Student: This site mixes exposed aromatic rings with charged side chains and backbone groups that need hydrogen-bond partners. How can a small helical binder satisfy them all?

The target is a bacterial molybdopterin synthase catalytic subunit: MVVEIVDEIDPGQVYAELSHPNSGGICVFVGAVREFTNNEEVTALEFEAYKSMALKEMGKIAGEATQKWELNKVVIRHAVGKKEVEEPVVVVGASSAHREACFEACRYLIDTLKERVPIWKKEIFKNKTVWVSAHP

The starting minibinder is: GIHIVTLETLKRLAEELRRILAEEETRRMVTLLNLAIPKLEERIAKFEERGIEPVDVNAKEPINGLSLEEIEDLKQAEQLAERLIEIHRQQQ

This is the structural model for those sequences.
Amino acid sequence: MVVEIVDEIDPGQVYAELSHPNSGGICVFVGAVREFTNNEEVTALEFEAYKSMALKEMGKIAGEATQKWELNKVVIRHAVGKKEVEEPVVVVGASSAHREACFEACRYLIDTLKERVPIWKKEIFKNKTVWVSAHP
Amino acid sequence: GIHIVTLETLKRLAEELRRILAEEETRRMVTLLNLAIPKLEERIAKFEERGIEPVDVNAKEPINGLSLEEIEDLKQAEQLAERLIEIHRQQQ
């Protein structure tokens, strides 16, 4: 079980973290910065977190996923700081013996993270910035 | 920079967040408010118990009897509260 808040995400590390002898399925979701929000061009996002509470909530979410599905490995990792277009900002993943549990758990991880975890962002446009509670 | 947090600061933030929560219908905002308010109230209670007076939450060393971990927690709790207030204002 990996639950982390980091300055930079390397999605390439996730496969090894999710690999397991009994895992026939691995599912990963990577969220990245998109160049447009509401038809305006975003130049960057800047993420902030209440880290102690965020890690606690992420741990609860990972634990809930292992109670709902038979999972061998779970990863939840989120970045903080300024992230430019195309940069990864969040990675979630699950591995299990069978693919259906992987898909369902992976979906639960990202949806619940976006709902419950105290991570917020500043949207940086060419001429203005806006604070947003929503996770991309 | 220097960013001072006082007991008065925390009380004002908690009061304002409770006012926002009473009006708020957005599910995500309600979730964040329900996380933030108890943390601010917990910090207020600890400040009153210990008699701690103004804290520069950007301090790089322990101050006023607070560990670096406690200072960071205070900084992040105050920051969350201020962001929620700003987000609410932007929606008015």

Tutor: Its second and third helices face the site. All the structures and binding effects we discuss are computed predictions, with no laboratory measurement behind them. Each candidate is compared with the template, the best design so far.

Student: Take binder changes R28->N, Q79->Y, L80->F and R83->L. R28 hydrogen-bonds to the target's backbone at K114, E115, V117, I119 and S133. Q79 hydrogen-bonds to target E48, L80 rests on W120, and R83 forms a salt bridge with E48 while touching W120 and W131.

Tutor: Predicted affinity decreases sharply. F80 adds contact with Y50 and P118, and Y79 still bonds to E48. However, N28 no longer reaches V117 or I119, and L83 cannot form the salt bridge. Those polar losses may outweigh the extra packing.

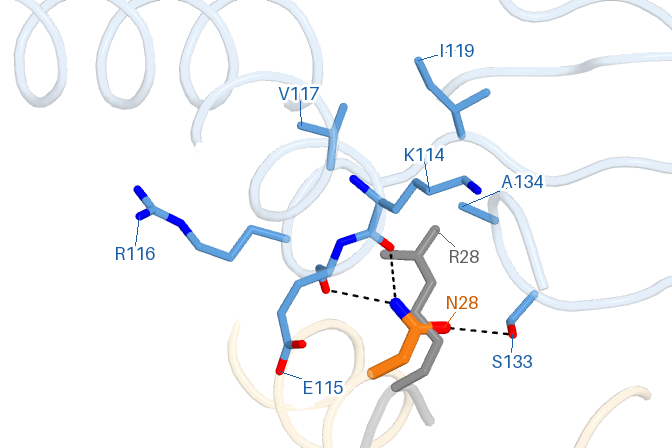
R28->N near target K114, E115, V117, I119 and S133, with the old side chain gray, the new orange and the target blue. These views use one predicted model apiece and draw its polar contacts as dashes; the discussion ignores those that don't recur across predictions.

Student: What about R27->M, Q76->H, R83->K and I87->K? R27 pairs with target E115, and R83 with E48. Q76 touches Y50 and bonds to the K51 backbone, while I87 lies against W131, V132 and S133.

Tutor: This scores far below the template, with no reliable binding arrangement. Losing a salt bridge and putting charge at a hydrophobic contact could both hurt, but the effects are inseparable.

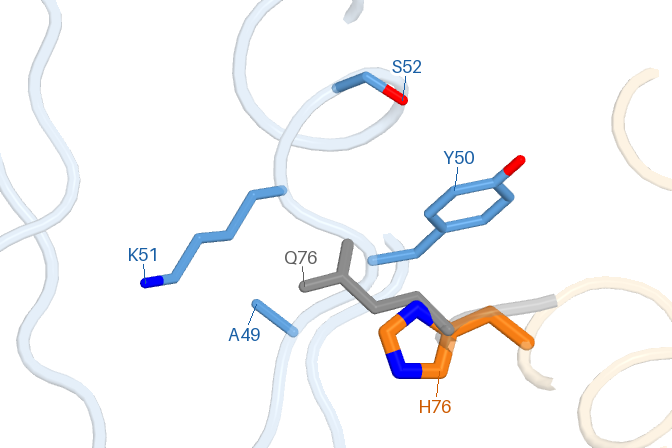
Q76->H beside target A49, Y50, K51 and S52.

Student: And R28->S, Q76->Y and R83->F? These replace the binder's links to the backbone around target V117, to the K51 backbone and to E48.

Tutor: It is a much poorer predicted binder, and its placement is uncertain. Serine lacks arginine's reach and phenylalanine cannot hydrogen-bond, so lost polar anchoring is a plausible cause.

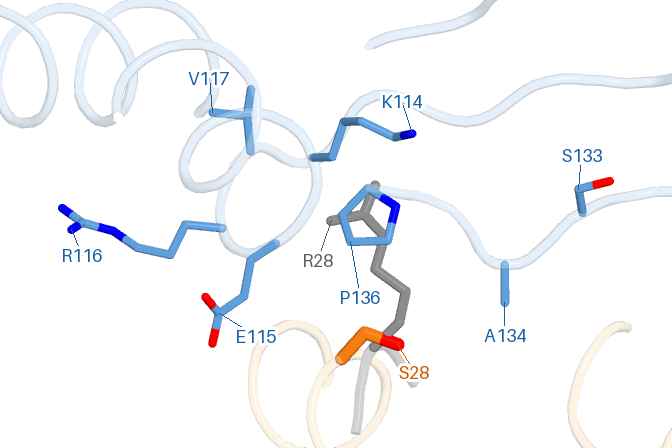
R28->S near target K114, E115, R116, V117 and S133.

Student: Suppose we combine L32->E, Q76->M and I87->F. L32 touches target P118 and S133, Q76 meets Y50 and K51, and I87 covers W131 through S133.

Tutor: The combination is predicted to be very harmful, leaving no dependable model of the complex. Glutamate may be costly to bury against proline, and methionine lacks glutamine's hydrogen-bonding amide.

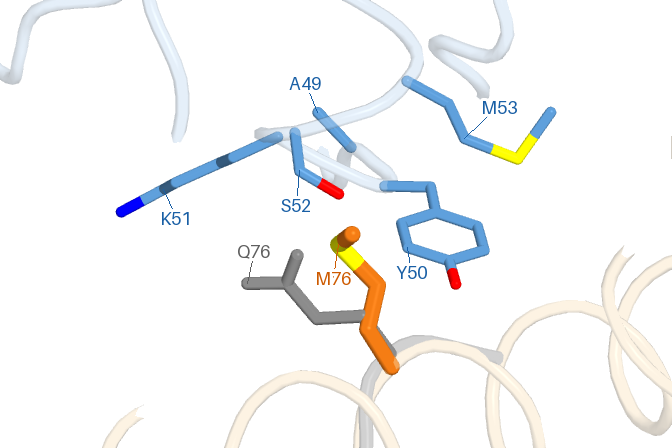
Q76->M near target Y50, K51 and S52, with the variant overlaid on the template's pose.

Student: How does L35->M fare alone? The leucine contacts target M53 and P118.

Tutor: It scores about level with the template, which stays. Methionine keeps those partners and also reaches E57. One hydrophobic chain apparently substitutes for the other, and the extra contact brings no clear benefit.

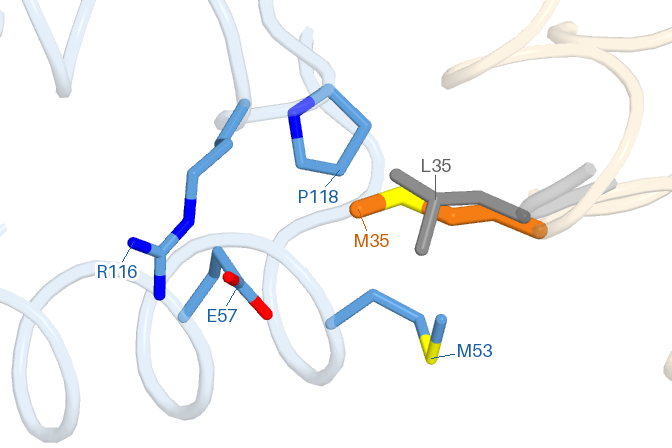
L35->M among target M53, E57, R116 and P118.

Student: Consider R27->H, L32->F and R83->H. The arginines pair with target E115 and E48, and L32 sits on P118 and S133.

Tutor: That candidate is far inferior by the score. H27 hydrogen-bonds to E115 and H83 touches W120, but both salt bridges vanish. F32 lies against R116, V117 and P118, while binder R28 loses its backbone bonds to E115, V117 and I119. The bulky ring may be displacing it.

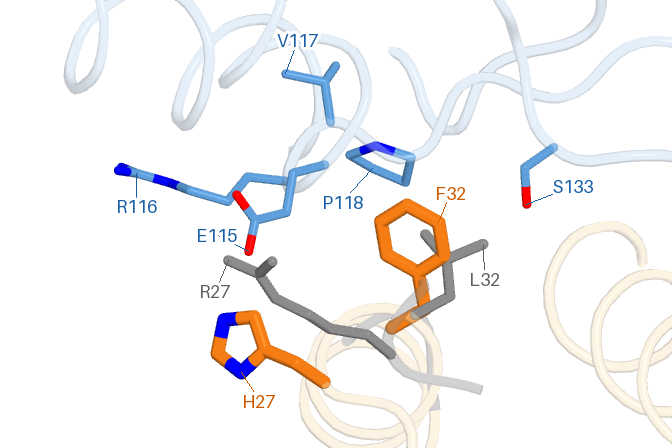
L32->F and R27->H near target E115, R116, V117, P118 and S133.

Student: What happens with just L80->V, where leucine rests on target W120?

Tutor: Predicted affinity decreases steeply. Valine touches Y50 and W120, and binder L32 and I87 now meet W120 too. Meanwhile, binder L35 and K39 lose target M53, and R28 loses its bond to K114. The shorter, branched side chain probably forces the helices to settle differently.

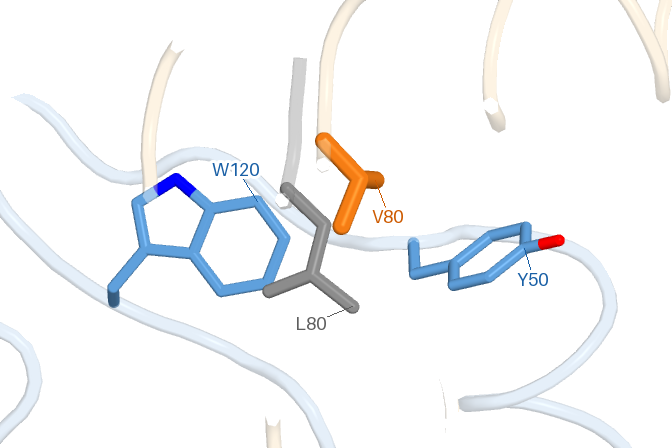
L80->V beside target Y50 and W120.

Student: And A77->G, removing a methyl group that touches target Y50?

Tutor: This is predicted to be harmless, though no improvement, so alanine stays. Glycine only grazes the ring, and binder Q90 picks up target V130. The methyl group seems to contribute little.

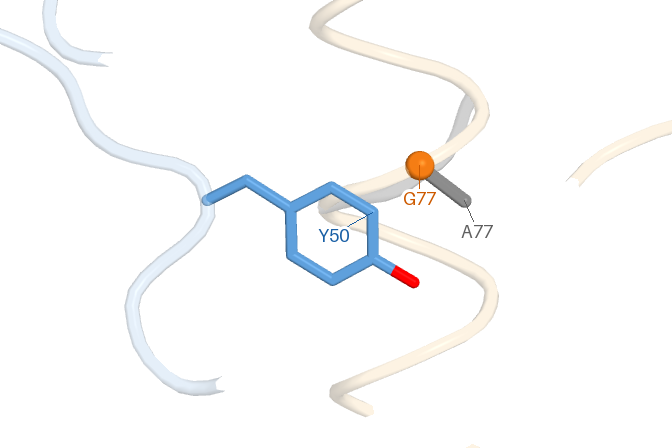
A77->G beside target Y50.

Student: Take R27->K, L35->V and I87->Q. The old residues contact target E115, the M53 and P118 patch, and W131 through S133, respectively.

Tutor: It scores well below the template and finds no convincing position on the target. Lysine preserves the charge, so I suspect the shorter valine or the polar glutamine, though neither is isolated.

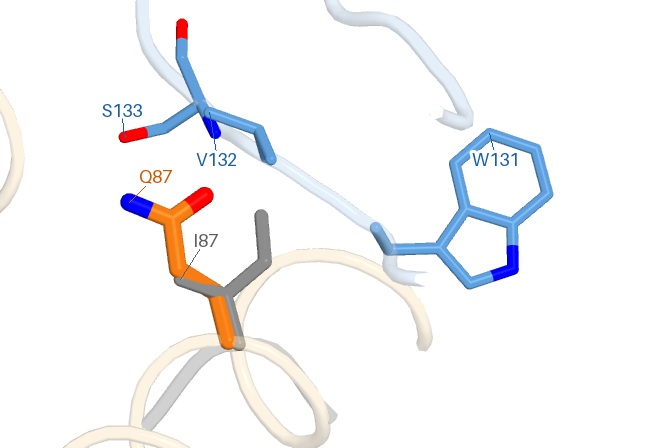
I87->Q near target W131, V132 and S133, with the variant overlaid on the template's pose.

Student: What of R27->K, L35->M and L80->M? R27 pairs with target E115, L35 touches M53 and P118, and L80 touches W120.

Tutor: Predicted affinity increases, and all three changes enter the template. K27 keeps the salt bridge, M35 keeps leucine's partners, and M80 spans Y50, P118 and W120. Since L35->M alone makes little difference, M80's flexible reach is an attractive explanation, but K27 or the combination could matter.

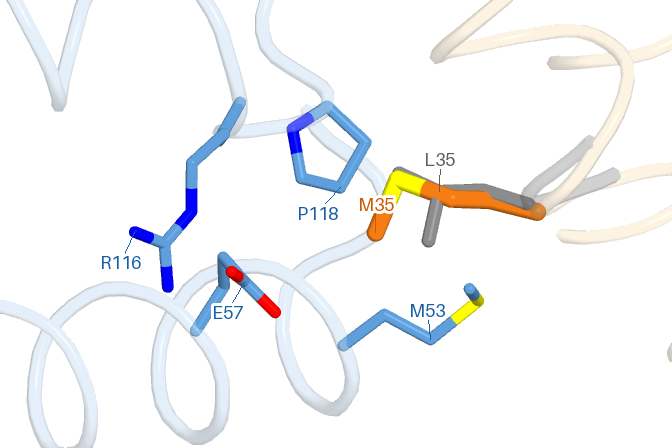
L35->M among target M53, E57, R116 and P118.

Student: How about A77->L, at the alanine against target Y50?

Tutor: That is predicted to be helpful, and L77 is carried forward. Its partner is still Y50, but leucine probably covers more of the ring. This fits the glycine result: a side chain can be dispensable because it is too small to do much.

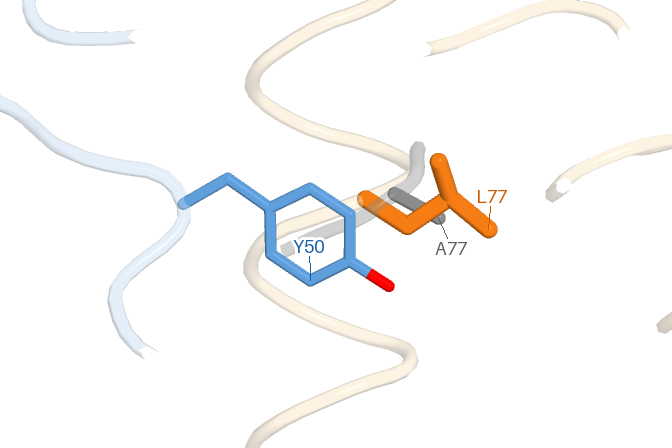
A77->L beside target Y50.

Student: And L7->A? That leucine, in the binder's first helix, has no lasting target contact.

Tutor: Predicted affinity is essentially unchanged, and the template keeps leucine. Alanine makes no lasting contact either, which probably explains the indifference.

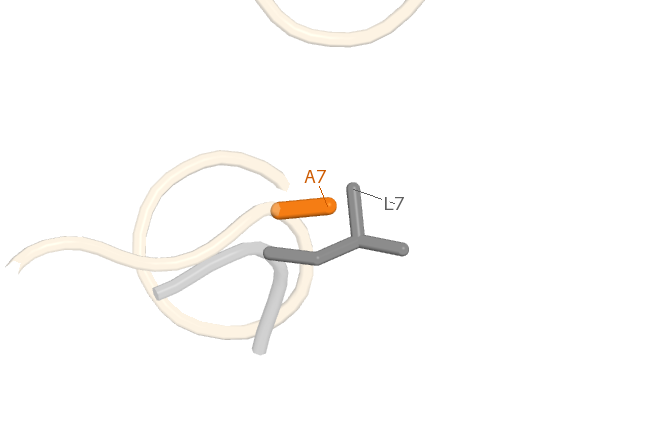
L7->A, with no target residue close enough to draw.

Student: Suppose L7->A comes with T26->K, Q79->R and E82->L. Of these, only Q79 steadily contacts the target, hydrogen-bonding to E48.

Tutor: This is a better predicted binder, so the template takes all four changes. R79 forms a salt bridge with E48 and bonds to the A49 backbone, while the others make no steady contact. Arginine is the likeliest contributor, though K26 and L82 could act through overall charge or helix stability.

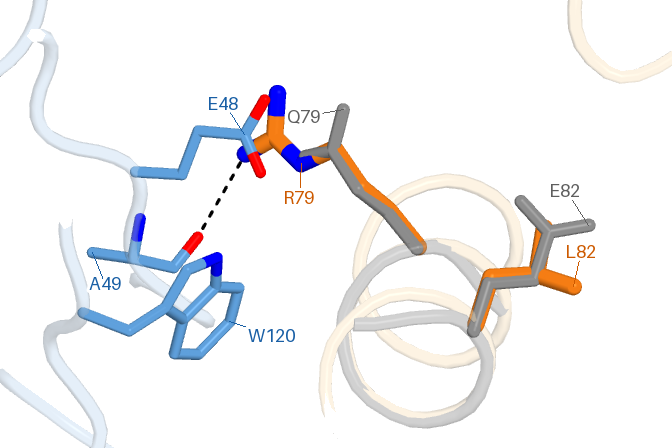
Q79->R and E82->L near target E48, A49 and W120.

Student: What about L32->K, Q76->K, L77->I and Q90->E? L32 touches target P118, Q76 bonds to the K51 backbone, and L77 covers Y50. Q90 touches V130 and bonds to the W131 backbone.

Tutor: The candidate scores far below the template, without a trustworthy bound structure. Lysine may be poorly accommodated against P118, and a charged glutamate cannot donate a hydrogen bond as glutamine does.

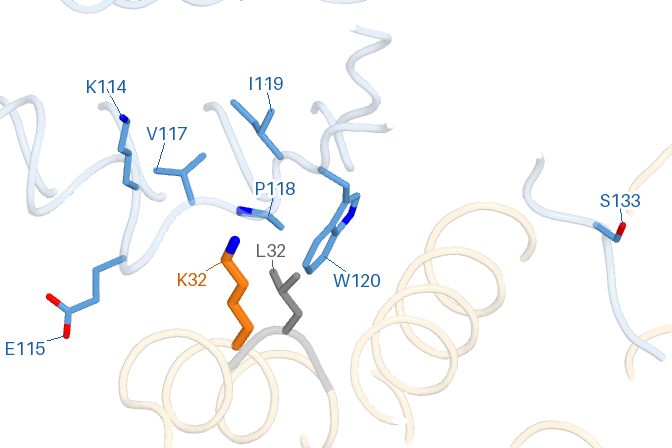
L32->K near target V117, P118, I119, W120 and S133.

Student: Consider M29->R, M35->Q and Q76->M. M29 touches target S133, M35 meets M53, E57 and P118, and Q76 lies against Y50 and K51.

Tutor: Together they are predicted to be strongly harmful, and the binding geometry is unresolved. Hydrophobic contacts turn polar while a hydrogen-bonding residue turns hydrophobic, so mismatched chemistry is a reasonable guess.

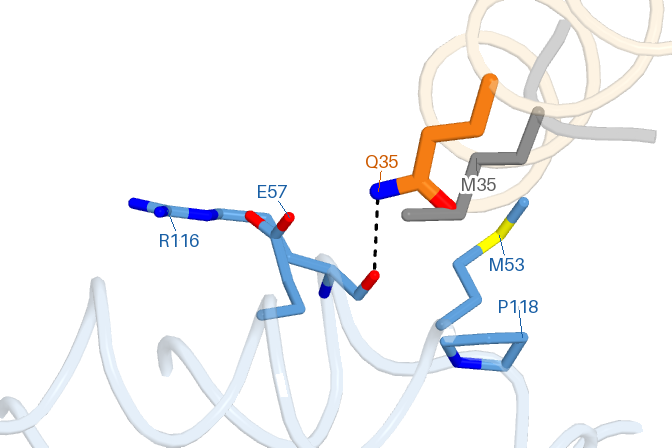
M35->Q among target M53, E57, R116 and P118.

Student: And L32->I, L77->Q, R79->E and M80->N? L32 touches target P118, L77 touches Y50, R79 pairs with E48, and M80 spans Y50, P118 and W120.

Tutor: Predicted affinity decreases greatly. I32 adds W120 and Q77 still meets Y50, but E79 puts negative charge beside E48. N80 hydrogen-bonds to W120 yet loses P118, and binder D73 loses its bond to Y50. Repulsion and reduced hydrophobic cover probably both contribute.

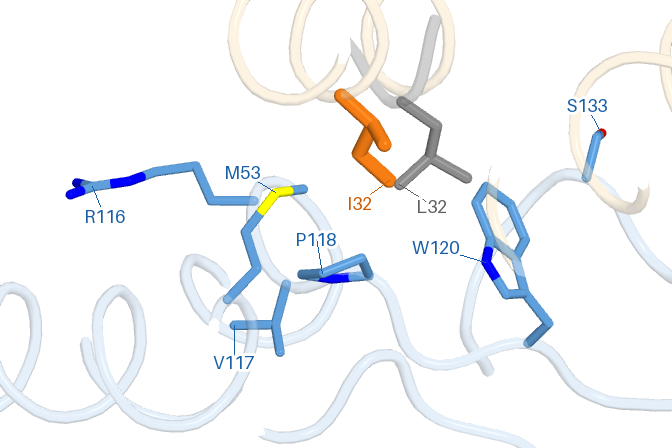
L32->I near target M53, V117, P118, W120 and S133.

Student: Take Q76->I, R79->Y, R83->M and Q90->L. The glutamines bond to the target's backbone at K51 and W131, and both arginines pair with E48.

Tutor: By the score, this is far inferior. I76 touches Y50 and W120, Y79 touches E48 and W131, and M83 keeps W131, while L90 has no steady partner. Those backbone bonds and salt bridges are gone, and hydrophobic contact apparently cannot compensate.

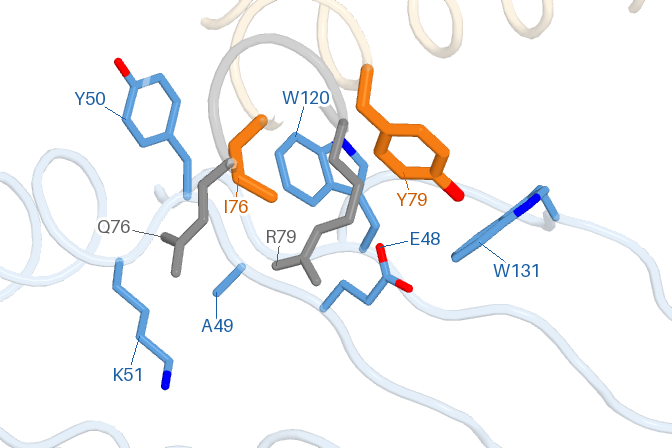
R79->Y and Q76->I near target E48, Y50, K51, W120 and W131.

Student: Which design is best overall?

Tutor: The template carrying L7->A, T26->K, R27->K, L35->M, A77->L, Q79->R, L80->M and E82->L. It scores far above the start, and its interface is predicted with confidence.

Its sequence is: GIHIVTAETLKRLAEELRRILAEEEKKRMVTLLNMAIPKLEERIAKFEERGIEPVDVNAKEPINGLSLEEIEDLKQLERMALRLIEIHRQQQ

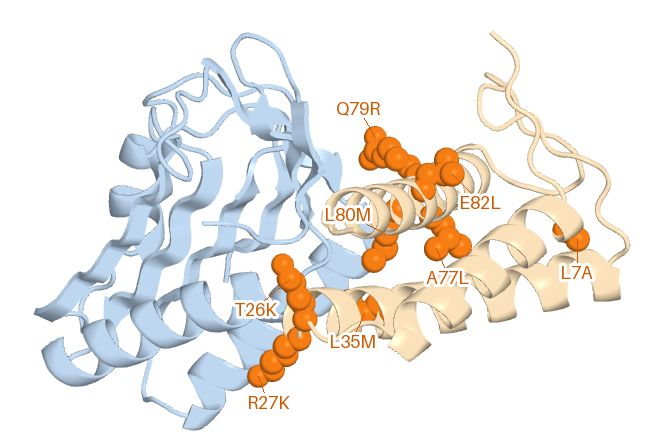
The whole final complex, with the target pale blue, the binder pale orange and side chains that differ from the start as orange spheres.

Student: So what does this target want from a binder?

Tutor: The predictions favor a hydrophobic center with polar anchors around it. In the center, binder L77 covers target Y50, and M80 reaches across Y50, P118 and W120. Binder L32 rests on P118, leucine or methionine at 35 meets M53, and I87 lies along W131 through S133.

Around it, they favor arginines at binder 79 and 83 facing target E48, and R28 reaching the backbone from E115 to I119. Binder Q76 and Q90 bond to the backbone at K51 and W131. Binder D73 bonds to Y50 and S52, though no candidate varies it. K27's bridge to E115 is absent from the final interface, so its role is less certain.

The predictions disfavor valine at binder 80, negative charge facing E48, polar or charged residues in the hydrophobic center, and trading polar anchors for hydrophobic bulk. Only the valine warning rests on an isolated change; the others are inferred from combinations.